# Designing a minibinder against a mycobacterial ferritin-like protein

The target is a ferritin-like domain-containing protein from Mycobacterium florentinum.

Target sequence: MHVLDRYRSIEGWNAEYLARWIDVTSDPGLRGGLRTILRREQAHAAELESRLSELGGAQDAKISDGQREQSFEFYGSPDVRDLDKLASLVNIFREPEKLLGFVHGAVAGDHDDEQTRELLRTIIDDEMATIKWVRTAYEQRADGQANDG

Its site is a largely helical surface of aromatic and aliphatic side chains, mixed with charged ones.

Starting binder, 66 residues: MTKEEKAKRFEELADEAYDALEKGKDGIEEVEELVEEMEELADDIGDFHANFFLSLVIIALEFIKR

Structure prediction before any mutation:
């Protein structure tokens, strides 16, 4: 239950900085994709909250104000290029399929809590789609910058 | 360590965590030790993605232990 609470808090944080990025980007294709991702992250947080309540788990995990503010200053700044924001995301997730596939396999082996297993499976599939979209968005825009330069 | 150096160290530990997780139950203690250092780095970096990556490792660890 503690791991679900931690993940819930991170999904909420994701939604917060994405909303700020959406507000400042001037790129309509990026804004549309970010809105789709934001809706999914909000749904994930809500479903994790509901599952925690069903299991009798606490919802105590919080992201520090400093961490949140740092992300808002970067992703919510109109002075930071969309390409630089995308690069930040891609740099950490170079092999996301490996980790998400691993979590998927570990969760699939759980026979005791089918409802949590299916929830996490759905979230993991959505996260894979999100990471692939962000990587493609970065590559497309980075190619345009290199050709210009 | 600088923020950039901490991020690079985190990525190195992430690679080790992948290898340890492949061992399944045999890698549990190794993953637990890696998570301890990764948590400290993620707190210091303050980066969303380090914390997100770490939460996925912790979920995998929890379910392997079950």
């Amino acid at each position: 239950m503690h791991v679900l609470d931690r993940y819930r808090s991170i999904e909420g944080w994701n939604a917060e900085y994405l909303a700020r990025w959406i507000d400042v980007t001037s790129d309509p294709g990026l804004r549309g994709g970010l809105r789709t991702i934001l809706r999914r992250e909000q749904a994930h947080a809500a479903e994790l909250e509901s599952r925690l309540s069903e299991l009798g788990g606490a919802q105590d995990a919080k992201i520090s104000d400093g961490q949140r503010e740092q992300s808002f200053e970067f992703y919510g700044s109109p002075d930071v290029r969309d390409l630089d924001k995308l690069a930040s995301l891609v740099n950490i997730f170079r092999e996301p399929e490996k980790l998400l596939g691993f979590v998927h396999g570990a969760v699939a082996g759980d026979h005791d809590d089918e409802q949590t297993r299916e929830l996490l499976r759905t979230i993991i599939d959505d996260e894979m789609a999100t990471i692939k979209w962000v990587r493609t968005a970065y590559e497309q825009r980075a190619d345009g910058q290199a050709n210009d330069g | 360590m600088t923020k950039e150096e901490k991020a690079k160290r985190f990525e190195e530990l992430a690679d080790e965590a992948y290898d340890a997780l492949e061992k399944g139950k045999d890698g549990i203690e190794e993953v637990e030790e890696l998570v301890e250092e990764m948590e400290e780095l993620a707190d210091d970096i303050g980066d969303f993605h380090a914390n997100f990556f770490l939460s996925l490792v912790i979920i995998a660890l929890e379910f392997i232990k079950r």

All structures here are computed, and every binding change is a model's prediction rather than a measurement. Each mutant is built on the template, the best design so far, and replaces it only by outperforming it. Changes are always in the binder, and the residues contacted are the target's.

## Mutant 1

Q: In helix 1, E22 contacts target F102. D43 in helix 2 grazes Q67, and F53 in helix 3 rests against L99. What does E22→L + D43→V + F53→L do?

A: Predicted affinity is about unchanged, so the template stays. The binder shifts: L22 meets K98, V43 has no lasting partner, and L53 skims I92 and R94. A salt bridge from binder D19 to K98 may help offset lost packing.

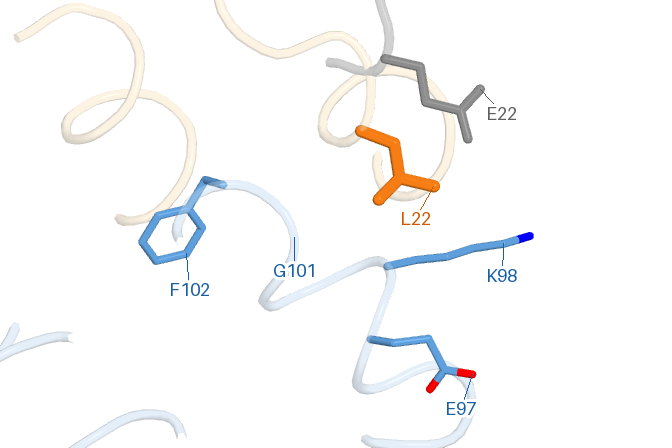
E22→L near target K98 and F102, with the old side chain gray, the new one orange and target residues blue. The close-ups each come from a single predicted structure, whose polar contacts are dashed; the text follows the consensus of the predictions, so the two can differ.

## Mutant 2

Q: E22 contacts target F102, loop residue D47 brushes W13 and Q70, and E62 in helix 3 meets V3. How does E22→R + D47→E + E62→L fare?

A: It underperforms in silico. The model cannot place it reliably, so no contacts explain why.

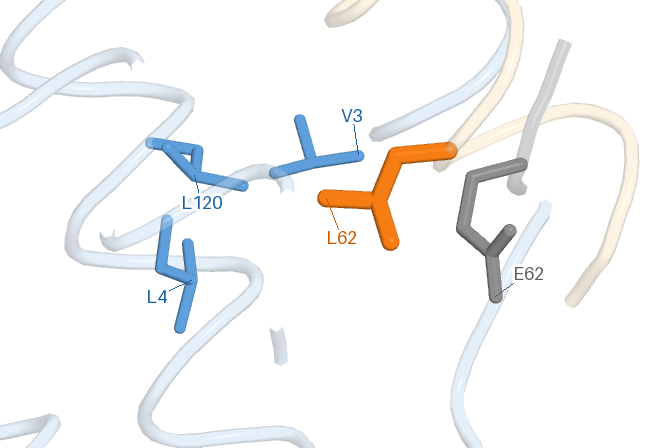
E62→L beside target V3, L4 and L120.

## Mutant 3

Q: I45 in helix 2 grazes target Q70, while in helix 3, F53 meets L99 and I59 meets V3 and Y7. What follows from I45→Q + F53→Y + I59→K?

A: Predicted affinity is lower, and the pose is uncertain. Lysine may put an unpaired charge against nonpolar surface.

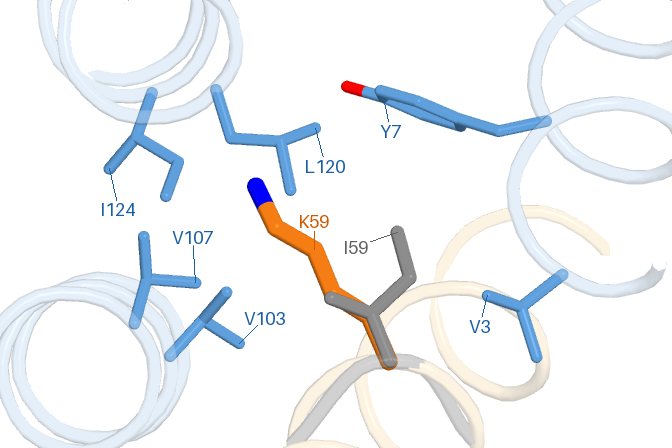
I59→K with target V3, Y7 and V103.

## Mutant 4

Q: E11 in helix 1 brushes target R94. In helix 3, N51 contacts W13, and S55 skims R6, Y7 and I10. What about E11→L + N51→S + S55→G?

A: The mutant underperforms in silico, with no dependable pose. Glycine could loosen the binding helix.

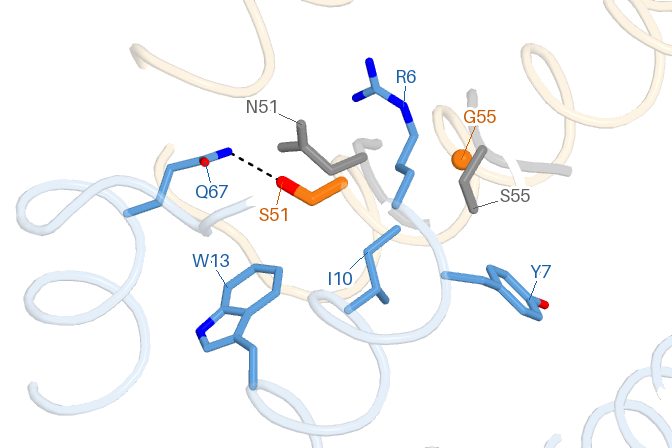
N51→S + S55→G near target Y7, I10 and W13.

## Mutant 5

Q: E11 grazes target R94. Along helix 3, F48 lies against I10, W13, N14 and Y17, and L56 against Y7, L99 and L100. How does E11→K + F48→L + L56→A compare?

A: Predicted affinity falls, and docking is unresolved. Shrinking two hydrophobic side chains probably leaves gaps.

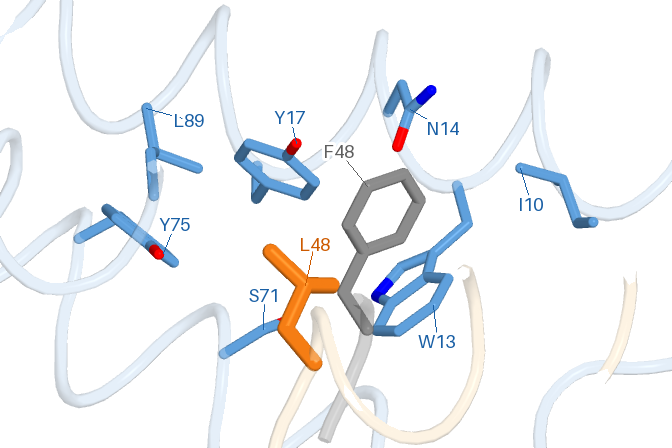
F48→L among target I10, W13, N14 and Y17.

## Mutant 6

Q: E22 contacts target F102, A50 in helix 3 brushes I92, and both F53 and L56 meet L99. What does E22→V + A50→S + F53→D + L56→I bring?

A: Lower predicted affinity, without a trustworthy pose. Aspartate is a likely liability, since burying its charge against leucine is costly.

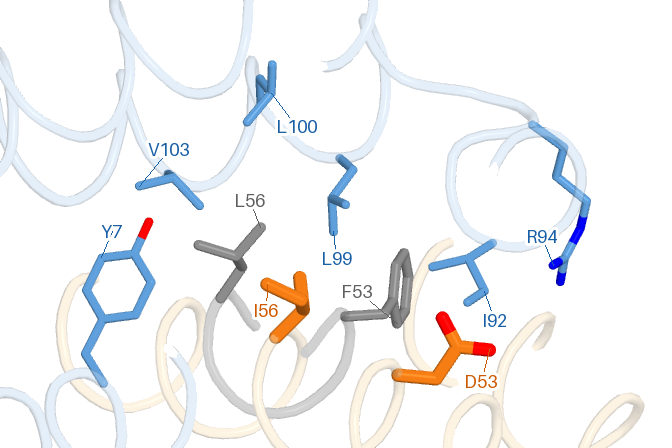
L56→I + F53→D near target Y7, L99 and L100.

## Mutant 7

Q: Y18 in helix 1 hydrogen-bonds to the target's E95 backbone and contacts K98 and L99. E22 meets F102, and H49 in helix 3 meets I92. How does Y18→L + E22→M + H49→R do?

A: It underperforms in silico. The complex is too uncertain to single out a cause.

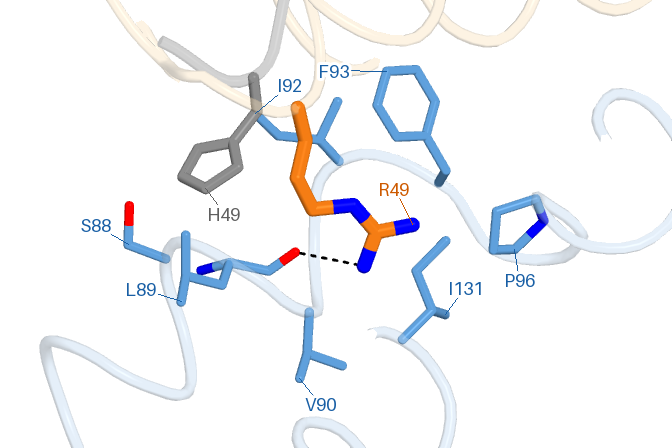
H49→R near target S88, I92 and F93.

## Mutant 8

Q: Y18 bonds to target E95, and F48 leans on W13 and its neighbors. Late in helix 3, E62 meets V3 and I64 grazes A106. What happens with Y18→Q + F48→Y + E62→F + I64→M?

A: Predicted affinity is lower, and no convincing pose emerges. Added polarity at 18 and 48 may hinder packing.

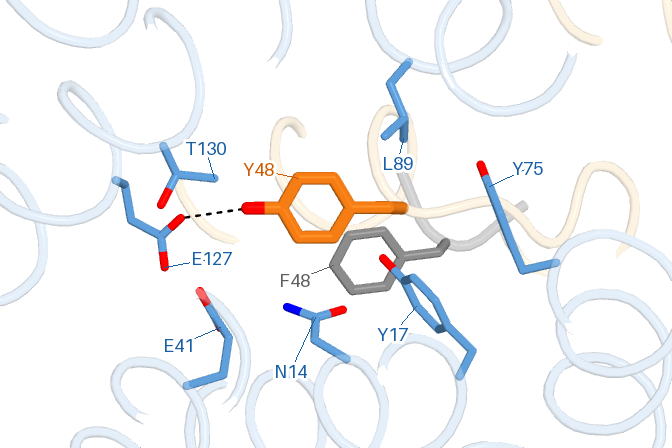
F48→Y near target N14, Y17 and Y75.

## Mutant 9

Q: In helix 1, D19 has no regular partner and L21 contacts target F102. Loop residues G46 and D47 skim W13 and Q70. What does D19→W + L21→Y + G46→T + D47→R do?

A: This mutant underperforms in silico, its placement unclear. Branched threonine might strain the turn.

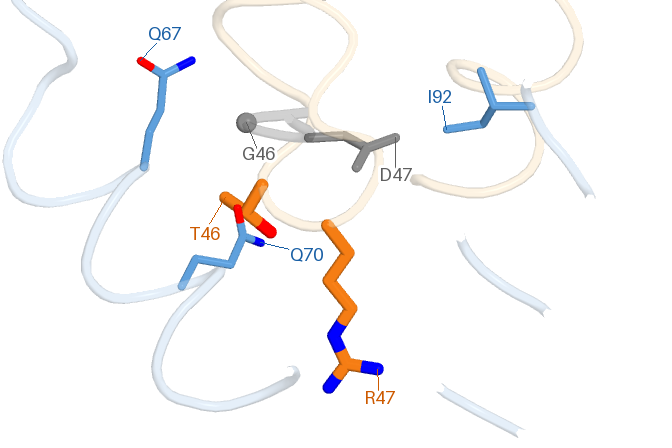
D47→R + G46→T by target Q67 and Q70.

## Mutant 10

Q: In helix 3, F52 contacts target Y7, I10, F93 and E127, while F53 and L56 meet L99. How does F52→Y + F53→D + L56→A fare?

A: Predicted affinity drops, with no reliable pose. Plausibly, the helix's central face becomes too polar and sparse.

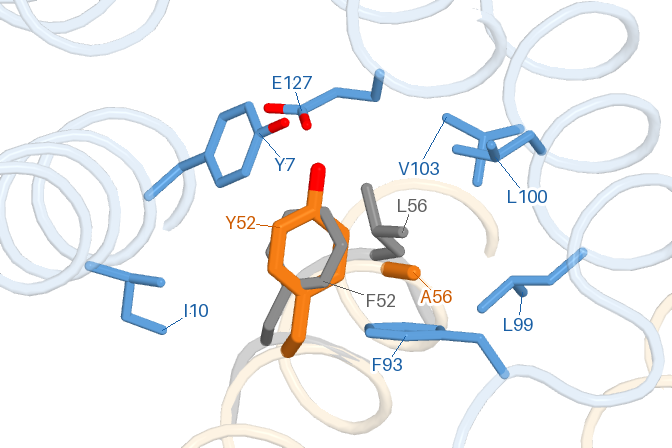
F52→Y + L56→A near target Y7, F93 and L99.

## Mutant 11

Q: E11 brushes target R94, D19 lacks a partner, L21 meets F102, and I58 in helix 3 contacts V3 and R6. What about E11→S + D19→K + L21→D + I58→V?

A: It underperforms in silico and finds no settled pose. Aspartate may be a poor substitute for leucine against an aromatic ring.

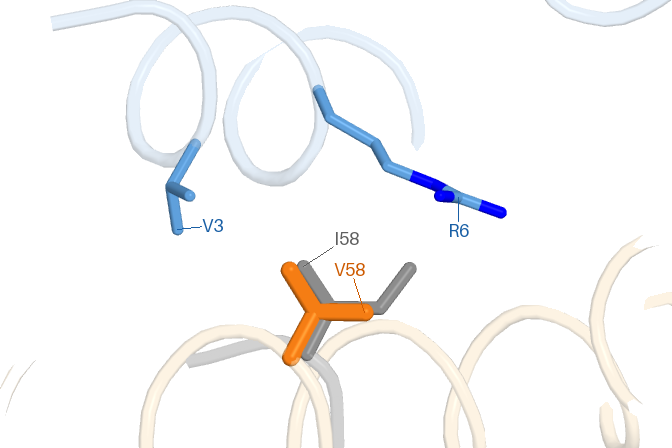
I58→V beside target V3 and R6.

## Mutant 12

Q: L21 contacts target F102, G46 grazes W13, Q67 and Q70, and I58 meets V3 and R6. What follows from L21→S + G46→R + I58→M?

A: Predicted affinity is lower, the arrangement again doubtful. Losing L21's packing could contribute, though nothing isolates it.

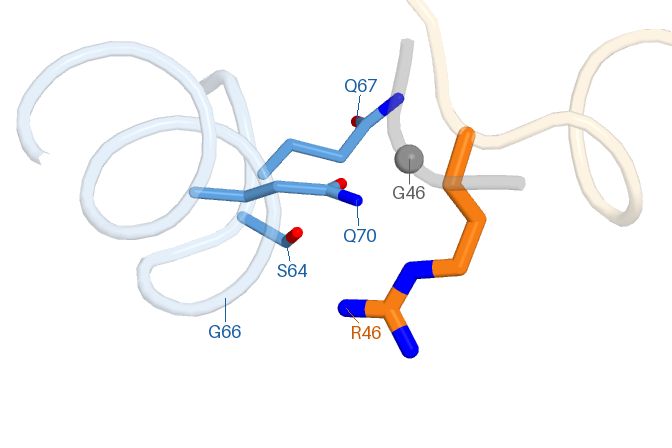
G46→R near target Q67 and Q70.

## Mutant 13

Q: Y18 bonds to the target's E95 backbone. In helix 3, A60 contacts V103, and F63 meets A106, V107, D110 and L120. How does Y18→L + A60→R + F63→M compare?

A: Predicted affinity is far higher, and this becomes the template. In a shifted pose, L18 lies against E95, K98 and L99, and M63 against V3 and V103. R60 reaches along L99 and hydrogen-bonds to the K98 and G101 backbone, plausibly securing the binder as alanine could not.

Binder D19 gains a salt bridge to K98 and G46 a backbone bond to Q70, while L21 leaves F102. Y18→L also appeared in mutant 7, so context seems to matter.

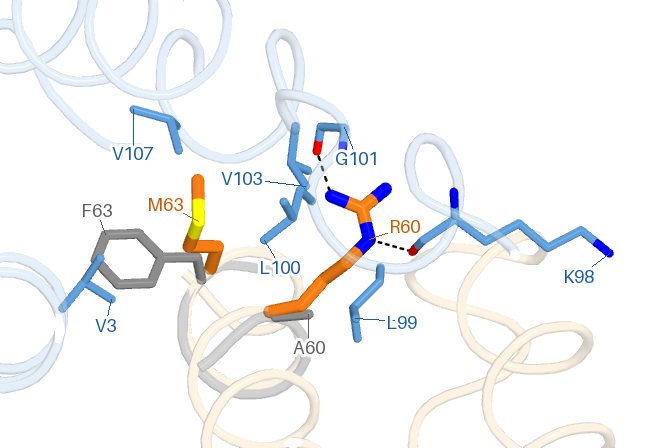
F63→M + A60→R with target V3, K98, G101 and V103.

## Mutant 14

Q: L18 contacts target E95, K98 and L99, F52 now meets W13, I92 and F93, and M63 meets V3 and V103. What does L18→Q + F52→Y + M63→F do?

A: It underperforms in silico by a wide margin. Q18 keeps only K98, and binder R60 loses L99. Y52 adds a hydrogen bond to N14 and F63 adds V107 and L120, but these apparently cannot compensate for uncovering L99.

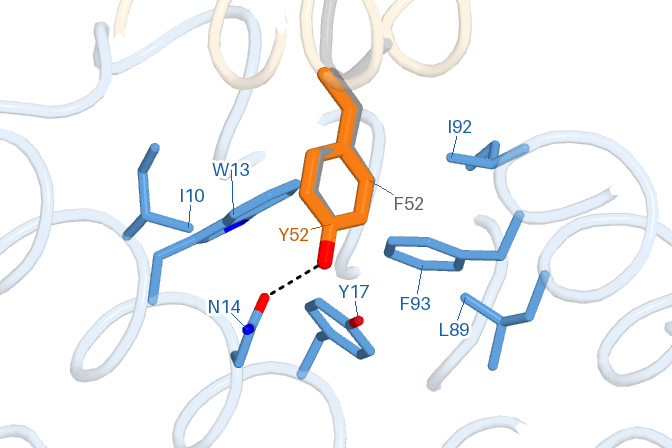
F52→Y among target W13, N14, I92 and F93.

## Mutant 15

Q: In helix 3, H49 contacts target F74 and I92 and hydrogen-bonds to S88. S55 grazes I10, R60 bonds to the K98 and G101 backbone, and E62 salt-bridges R6. What about H49→N + S55→K + R60→M + E62→D?

A: Predicted affinity is much lower, with no credible pose. Methionine cannot donate arginine's hydrogen bonds, and lysine may crowd I10.

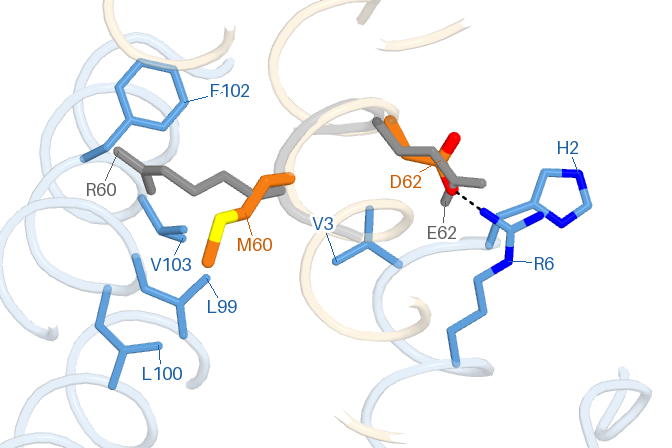
R60→M + E62→D near target R6, L99 and V103.

## Mutant 16

Q: H49 contacts target F74, S88 and I92, F52 meets W13, I92 and F93, and terminal R66 brushes A106 and D110. How does H49→R + F52→H + R66→Q fare?

A: It outperforms in silico and becomes the template. R49 retains only I92, H52 keeps all three partners, and Q66 settles against A106. A compact ring may suit position 52, but the contacts do not clearly explain the gain.

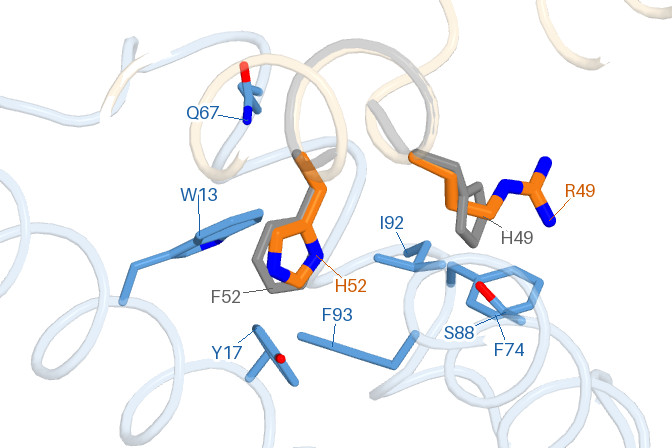
F52→H + H49→R near target W13, I92 and F93.

## Mutant 17

Q: K25 in helix 2 has no regular partner, and G46's backbone bonds to target Q70. I59 contacts R6 and Y7, and E62 salt-bridges R6. What does K25→R + G46→N + I59→V + E62→L bring?

A: Predicted affinity is higher, making this the template. N46 keeps the backbone bond and adds another hydrogen bond to Q70. V59 holds both partners, R25 grazes G105, and L62 skims H2, V3 and R6. The added bond and new packing of binder L56 against I10 may outweigh the lost salt bridge.

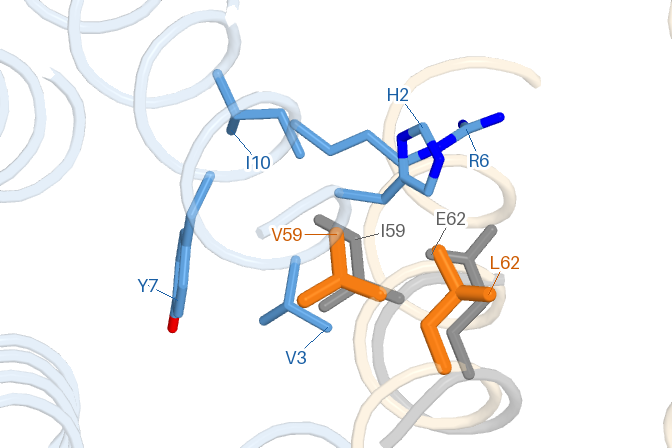
I59→V + E62→L beside target V3, R6 and Y7.

## Mutant 18

Q: Along helix 1, E11 salt-bridges target R94 and D19 salt-bridges K98, which L21 brushes and E22 contacts. How does E11→Y + D19→Q + L21→D + E22→D compare?

A: Predicted affinity is far lower. Y11 and D21 have no lasting partners, and Q19 only grazes K98. D22 forms a salt bridge to K98, seemingly too little to replace the two lost. Binder L56 also loses I10, and R60 its bond to G101.

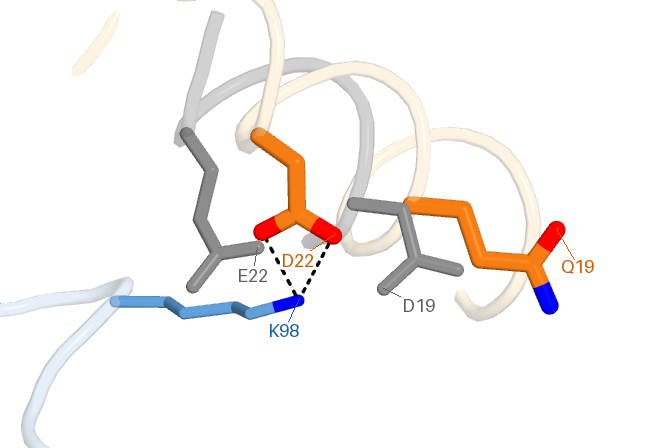
E22→D + D19→Q beside target K98.

## What the target wants

The best design is mutant 17, which carries the changes of mutants 13, 16 and 17. It far outperforms the start in silico, with a confidently predicted interface.

Final sequence: MTKEEKAKRFEELADEALDALEKGRDGIEEVEELVEEMEELADDINDFRANHFLSLVIVRLLMIKQ

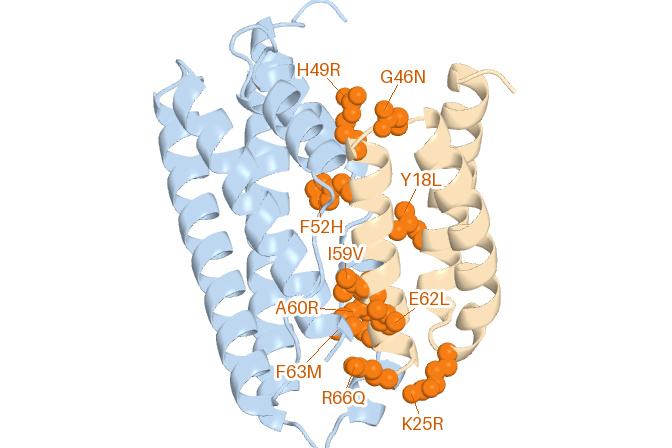
The final complex, with the target pale blue, the binder pale orange and side chains differing from the start as orange spheres.

The predictions favor a largely hydrophobic helix 3. Binder F48 covers target W13, F74 and Y75, while F53 and L56 cover I92, F93 and L99 between them. Histidine at 52 meets W13, valine at 59 meets Y7, and methionine at 63 meets V3 and I124.

Around this core, they favor leucine at binder position 18 against target L99, arginine at 60 bonding to the G101 backbone, and asparagine at 46 bonding to Q70. Acidic residues at 11, 15 and 19 complement target R94 and K98.

Changes always came in groups, so individual preferences remain inferences. The predictions argue against alanine at 56, aspartate at 53, tyrosine at 52, glutamine at 18, and removing R60 or helix 1's salt bridges.